# Side-chain replacements in a minibinder against a Lactobacillaceae N-acetyltransferase

The target was an N-acetyltransferase from Lactobacillaceae, or possibly one domain of it. Its binding site was a mostly helical surface that combined hydrophobic patches with polar and charged side chains.

Target sequence: MSSFEGYHPLLTPIFRFDWLTQFKLKNVAELTKQDLAETADWVNATMQQTMGQTALTWGIERRQTHKLIGWGGFTHLDLNTRTSQLAIQGRRLTAAEQQEIIDRLVHFGQDELQLKTMTLNQSAHVEPAVLAAAGFTTQNNDWIWQQH

Starting sequence of the 94-residue minibinder: MSEELFLRLFDEVYERYNLPGYVERLIEEDREDYEGYSEAELEEVRLHLANQMFFDIFTAYSTKGYEAGLRAARRYPPHVQRALEALLEEARRA

The binder's third helix supplied much of the starting interface, running past target Leu36, Thr21, Met47 and Met51 toward Phe4. Its second helix presented two aspartates to target Lys24 and Lys26. All structures and binding effects described here were computed, and would need experiments to confirm them.

## 1. Gln52 to Arg

Replacing Gln52 with Arg, in the binder's third helix, was predicted to strengthen binding greatly. Arginine kept glutamine's hydrogen bond to the backbone of target Thr21 and its contact with Gln22, and also lay against Thr21. Elsewhere, binder Asp56 gained a hydrogen bond to target Gln22, while binder Thr59 and Lys64 reached target Met51 and Ser3, respectively. The longer, positively charged side chain may have helped the helix settle onto the site. This variant became the best design so far.

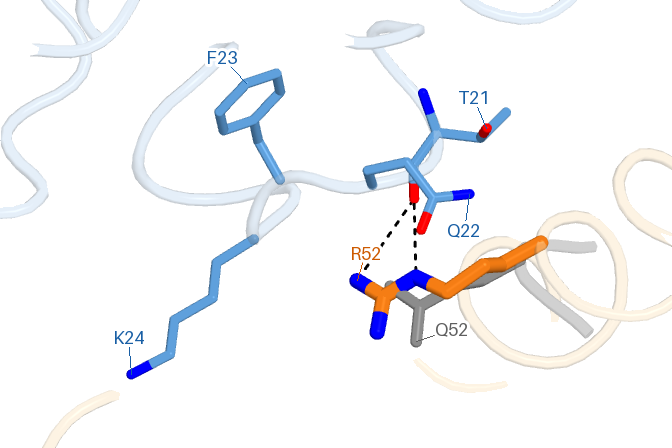
Binder Gln52 (gray) to Arg (orange), with target Thr21, Gln22, Phe23 and Lys24 in blue. Here and below, any dashes link polar atoms that lie close in one sampled model; the text counts only contacts that most of the models share.

## 2. Lys64 to Arg

Changing Lys64 to Arg, farther along that helix, left predicted binding about the same. Both residues touched target Ser3, and arginine added a hydrogen bond to it. Such bonds compete with water, which may explain the lack of benefit. Lys64 was retained.

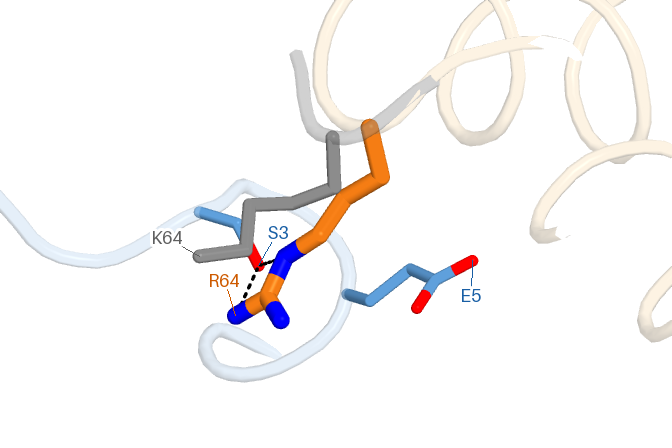
Binder Lys64 to Arg, beside target Ser3 and Glu5.

## 3. Arg52 to Leu

The replacement of binder Arg52 with Leu was predicted to be severely damaging. Leucine still rested on target Thr21, but lost the backbone hydrogen bond and the contact with Gln22. A shorter, purely hydrocarbon side chain seemed a poor match for this polar patch, and Arg52 stayed.

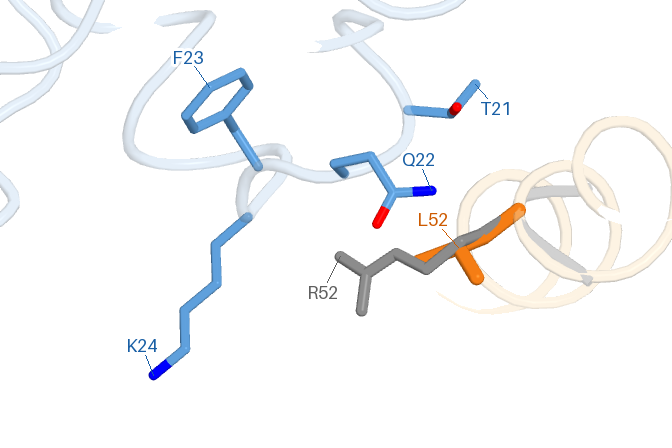
Binder Arg52 to Leu, with target Thr21 through Lys24.

## 4. Asp33 to Lys

In the binder's second helix, Asp33 to Lys was predicted to weaken binding sharply. Aspartate had formed salt bridges with target Lys24 and Lys26. The variant could not be placed reliably on the target, so its contacts were unknown, but repulsion between the new lysine and the target's pair was a likely cause. Asp33 was kept.

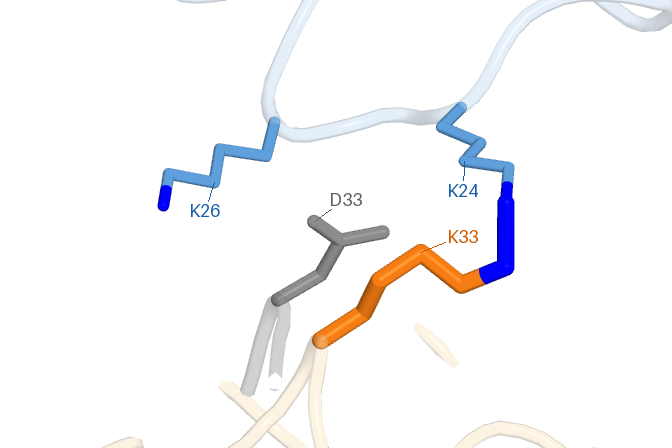
Binder Asp33 to Lys, with target Lys24 and Lys26.

## 5. Phe58 to Tyr

Phe58 to Tyr, in the binder's third helix, was predicted to be tolerated without a clear gain. Either ring lay against target Met51, and the added hydroxyl found no hydrogen-bond partner on the target. The best design so far kept Phe58.

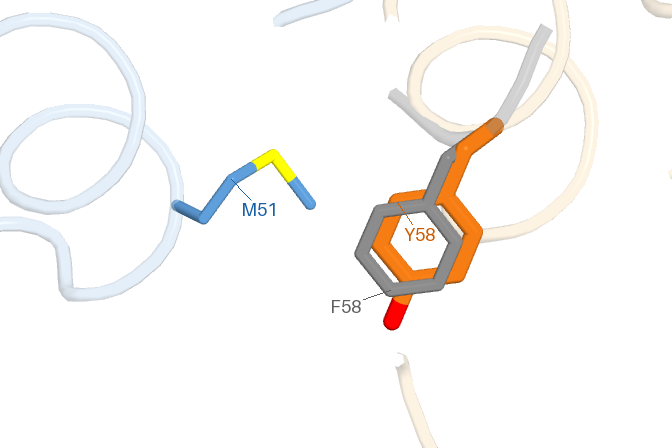
Binder Phe58 to Tyr, next to target Met51.

## 6. Asp30 to Ala

Trimming Asp30 to Ala in the binder's second helix was predicted to weaken binding. Aspartate had formed a salt bridge with target Lys24, which alanine only grazed. Contacts also shifted elsewhere: binder Glu44 left target Leu36, while the gains included a hydrogen bond from binder Asn51 to target Asn44. A polar side chain may have suited position 30 better than a methyl group, although these shifts blurred the cause. Asp30 remained.

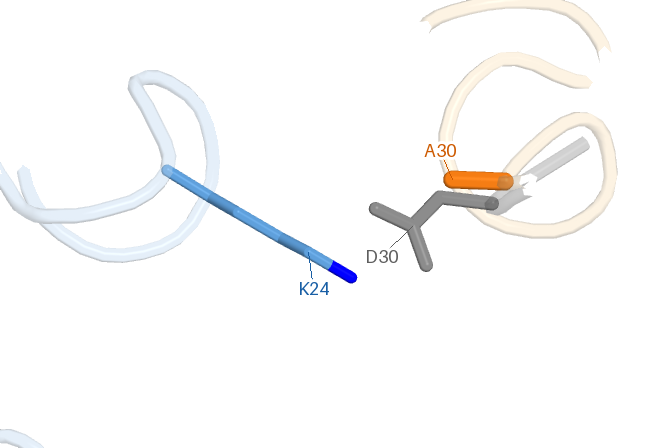
Binder Asp30 to Ala, near target Lys24.

## 7. His48 to Val

A large loss of binding was predicted for His48 to Val in the binder's third helix. Histidine had fitted against target Thr21 and Leu25 while hydrogen bonding to the backbone of Phe23. No dependable model of the complex emerged with valine, which presumably lacked the reach and polar ring needed for that double role. His48 stayed in place.

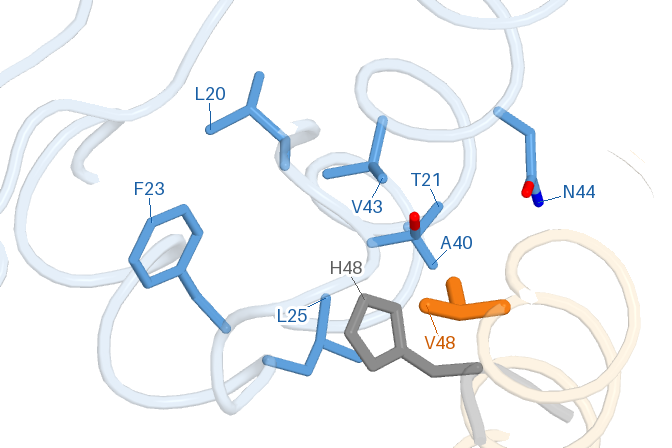
Binder His48 to Val, among target residues including Thr21, Phe23, Leu25 and Val43.

## 8. Arg52 to Ser

Shortening binder Arg52 to Ser was predicted to be damaging. Serine preserved the contact and backbone hydrogen bond with target Thr21, and hydrogen bonded to Gln22. However, binder Asp56 lost its own bond to target Gln22, and binder Phe55 lost contact with target Met51. Local hydrogen bonds apparently could not substitute for arginine's length or charge, so the variant was set aside.

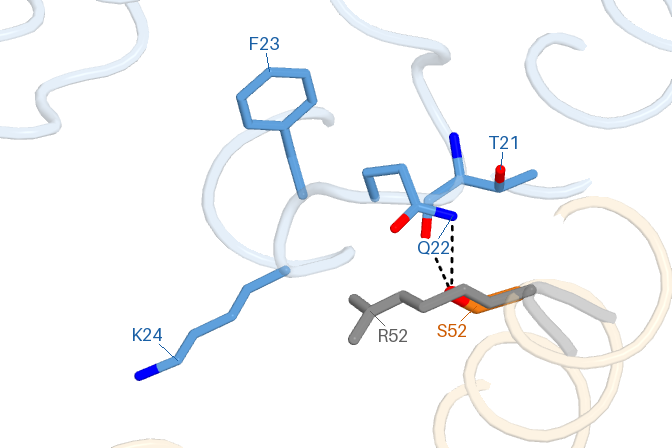
Binder Arg52 to Ser, alongside target Thr21 through Lys24.

## 9. Arg52 to Ile

Binder Arg52 to Ile was predicted to weaken binding drastically. Where arginine had engaged target Thr21 and Gln22, the isoleucine model was too uncertain to interpret. The outcome resembled that of leucine, again suggesting that a branched hydrocarbon did not suit this patch. Arg52 was retained.

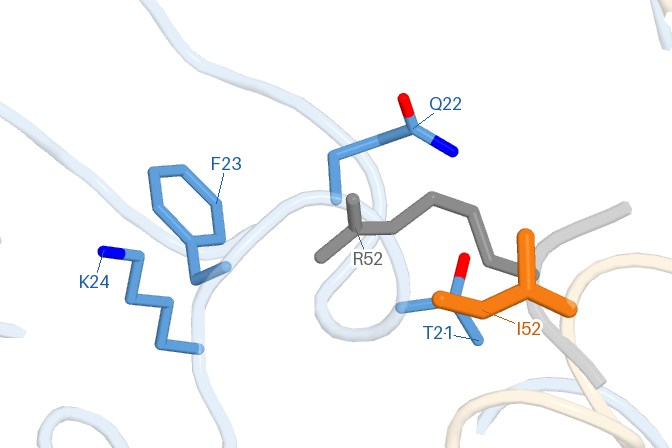
Binder Arg52 to Ile, with target Thr21, Gln22, Phe23 and Lys24.

## 10. Arg52 to Lys

Exchanging binder Arg52 for Lys was predicted to be tolerated, with binding essentially unchanged. Lysine lay against target Thr21 and Gln22 but lacked the backbone hydrogen bond. Since glutamine and serine both made that bond and fared worse than arginine, a long, positively charged side chain appeared to matter more. No salt bridge with the target was seen that would explain a preference for charge. Arginine stayed.

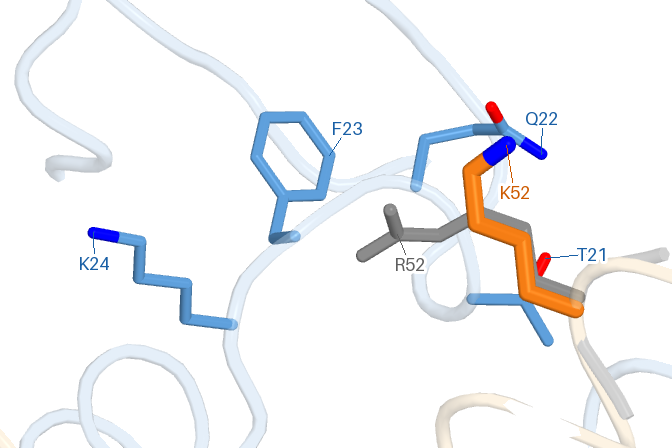
Binder Arg52 to Lys, beside target Thr21 through Lys24.

## 11. Glu44 to Ala

Early in the binder's third helix, Glu44 to Ala was predicted to be advantageous. Alanine maintained glutamate's contacts with target Leu36 and Ala37. Binder His48 now reached target Val43, and binder Arg52 added a hydrogen bond to the backbone of target Phe23, though binder Phe55 lost target Met51. A small, helix-favoring residue probably suited these nonpolar neighbors better than a carboxylate. Ala44 joined Arg52 in the best design so far.

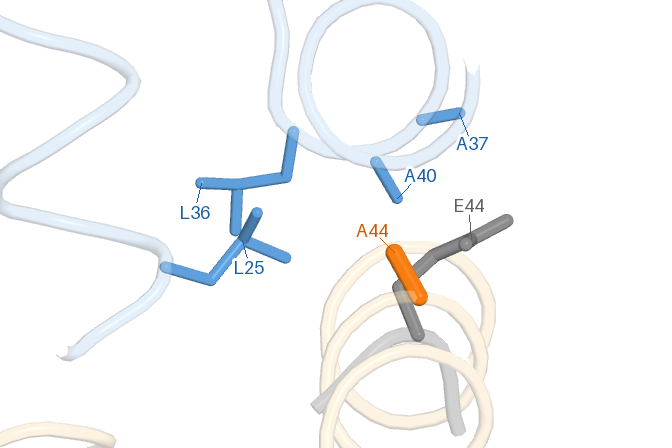
Binder Glu44 to Ala, with target Leu25, Leu36, Ala37 and Ala40.

## 12. Glu41 to Val

One helical turn earlier, binder Glu41 to Val was predicted to be highly damaging. Both residues touched target Leu36, so the local contact did not explain the result. Despite new packing elsewhere on target Leu36 and Met51, binder Ala44 lost Leu36, and binder Glu3 and His48 lost their hydrogen bonds to target Gln48 and Phe23, respectively. Valine branches close to the backbone and favors helices poorly, which may have disturbed the fit. Glu41 was kept.

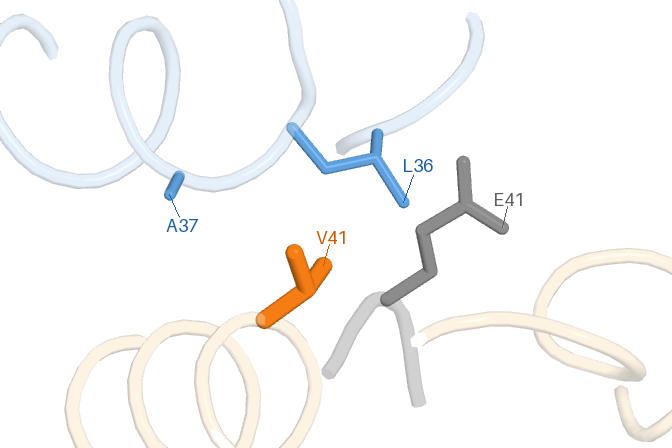
Binder Glu41 to Val, near target Leu36 and Ala37.

## 13. Phe55 to Trp

Enlarging Phe55 to Trp, midway along the binder's third helix, was predicted to strengthen binding. In the best design so far, phenylalanine had touched only target Met47. Tryptophan spanned target Asn44, Met47, Gln48 and Met51, and hydrogen bonded to Asn44. Its broad indole ring, which carries an NH donor, seemed well matched to this mixture of methionines and amides. Trp55 was carried forward with Ala44 and Arg52.

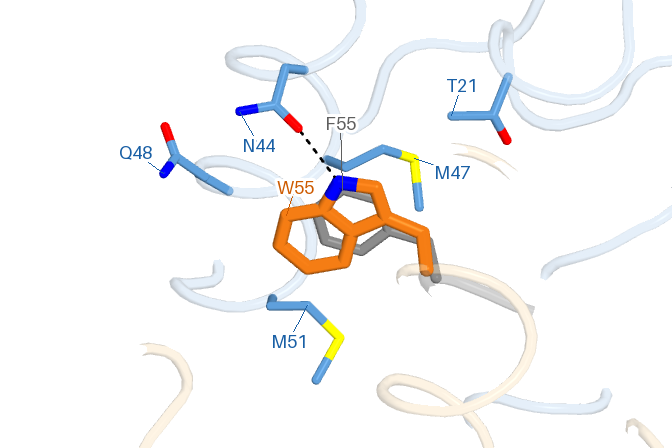
Binder Phe55 to Trp, with target Thr21, Asn44, Met47, Gln48 and Met51.

## 14. Trp55 to Ala

Predicted binding weakened greatly when binder Trp55 was cut back to Ala. Of tryptophan's partners, only target Met47 remained. Binder Glu3 and Phe54 picked up target Met51, and binder Asn51 met target Asn44, but binder Asp33, Arg52 and Thr59 all lost interactions. Other residues apparently could not make up for the missing ring, and Trp55 stayed.

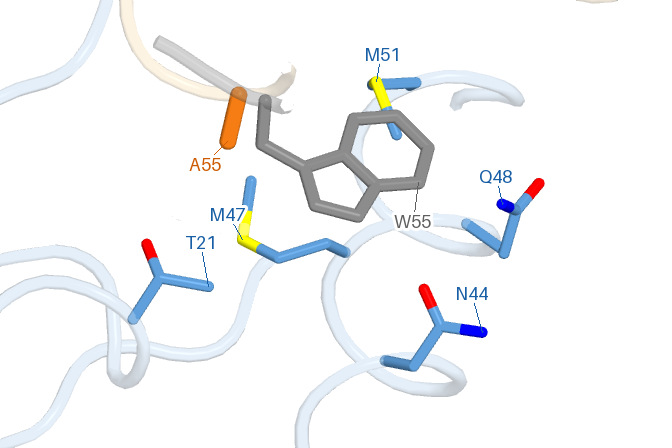
Binder Trp55 to Ala, facing target Thr21, Asn44, Met47, Gln48 and Met51.

## 15. Ala68 to Asn

In the binder's fourth helix, Ala68 to Asn was predicted to be neutral. Alanine had scarcely reached target Glu5, whereas asparagine hydrogen bonded to it. As at position 64, the new bond may only have repaid the cost of displacing water. Ala68 was retained.

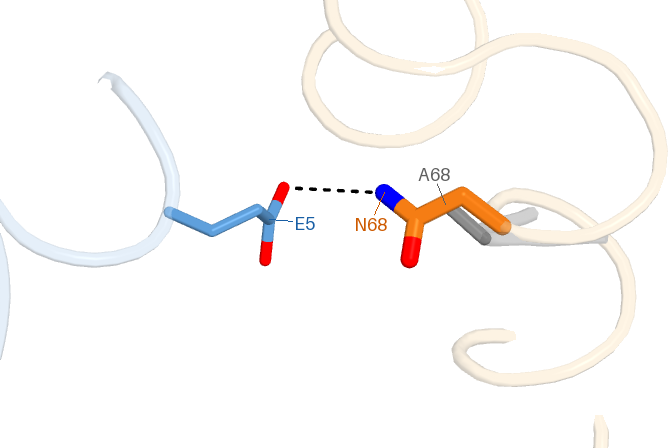
Binder Ala68 to Asn, beside target Glu5.

## 16. Glu41 to His

Binder Glu41 to His was predicted to be tolerated, leaving binding about level. Histidine rested against target Leu36 as glutamate had. The position therefore did not seem to need a negative charge, consistent with shape or helix preference having been valine's difficulty. The best design so far kept Glu41.

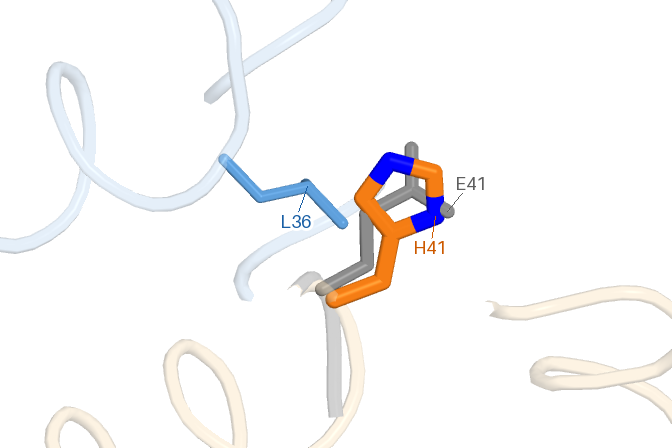
Binder Glu41 to His, next to target Leu36.

## 17. Asp30 to His

Replacing binder Asp30 with His made little difference to predicted binding. The salt bridge to target Lys24 disappeared, histidine made no consistent target contact, and binder Asp33 lost its interactions with target Lys26. The bridge from position 30 thus appeared dispensable, and the contacts did not explain why histidine fared better than alanine. Asp30 stayed.

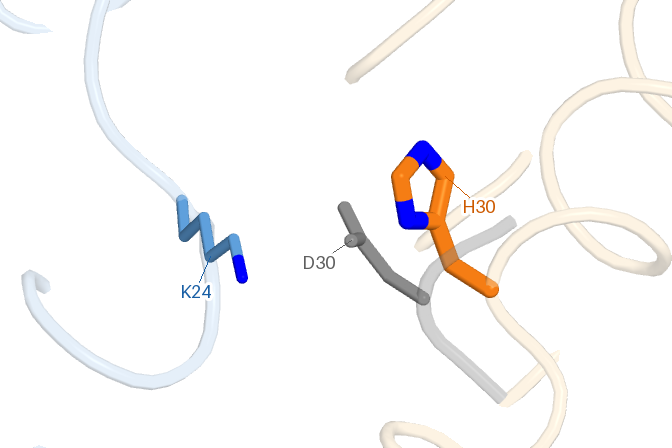
Binder Asp30 to His, with target Lys24.

## What the predictions favored

The best design overall combined Glu44 to Ala, Gln52 to Arg and Phe55 to Trp, and was predicted to bind far better than the start, with a confidently modelled interface.

Final sequence: MSEELFLRLFDEVYERYNLPGYVERLIEEDREDYEGYSEAELEAVRLHLANRMFWDIFTAYSTKGYEAGLRAARRYPPHVQRALEALLEEARRA

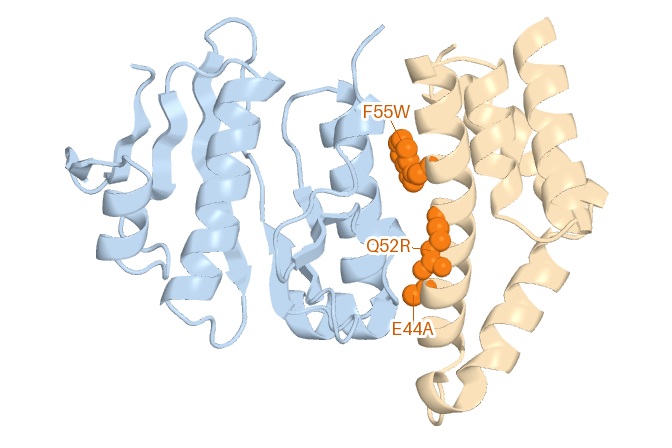
The final complex, with the target in pale blue, the binder in pale orange and the replaced side chains as orange spheres.

The predictions favored an interface carried by the binder's third helix. They preferred small, nonpolar alanine at position 44 against target Leu36 and Ala37, and histidine at 48 to combine packing with a bond to the target backbone. Position 52 did best with long, positively charged arginine or lysine along target Thr21 and Gln22, and position 55 with tryptophan across target Asn44, Met47, Gln48 and Met51. On the second helix, they favored aspartate at 33 facing the target's lysines, and accepted either aspartate or histidine at 30.

Extra hydrogen bonds to target Ser3 or Glu5 offered no clear predicted benefit. The choices to avoid, according to the predictions, were a positive charge at binder position 33, valine at 41 or 48, short or hydrophobic side chains at 52, and alanine at 30 or 55.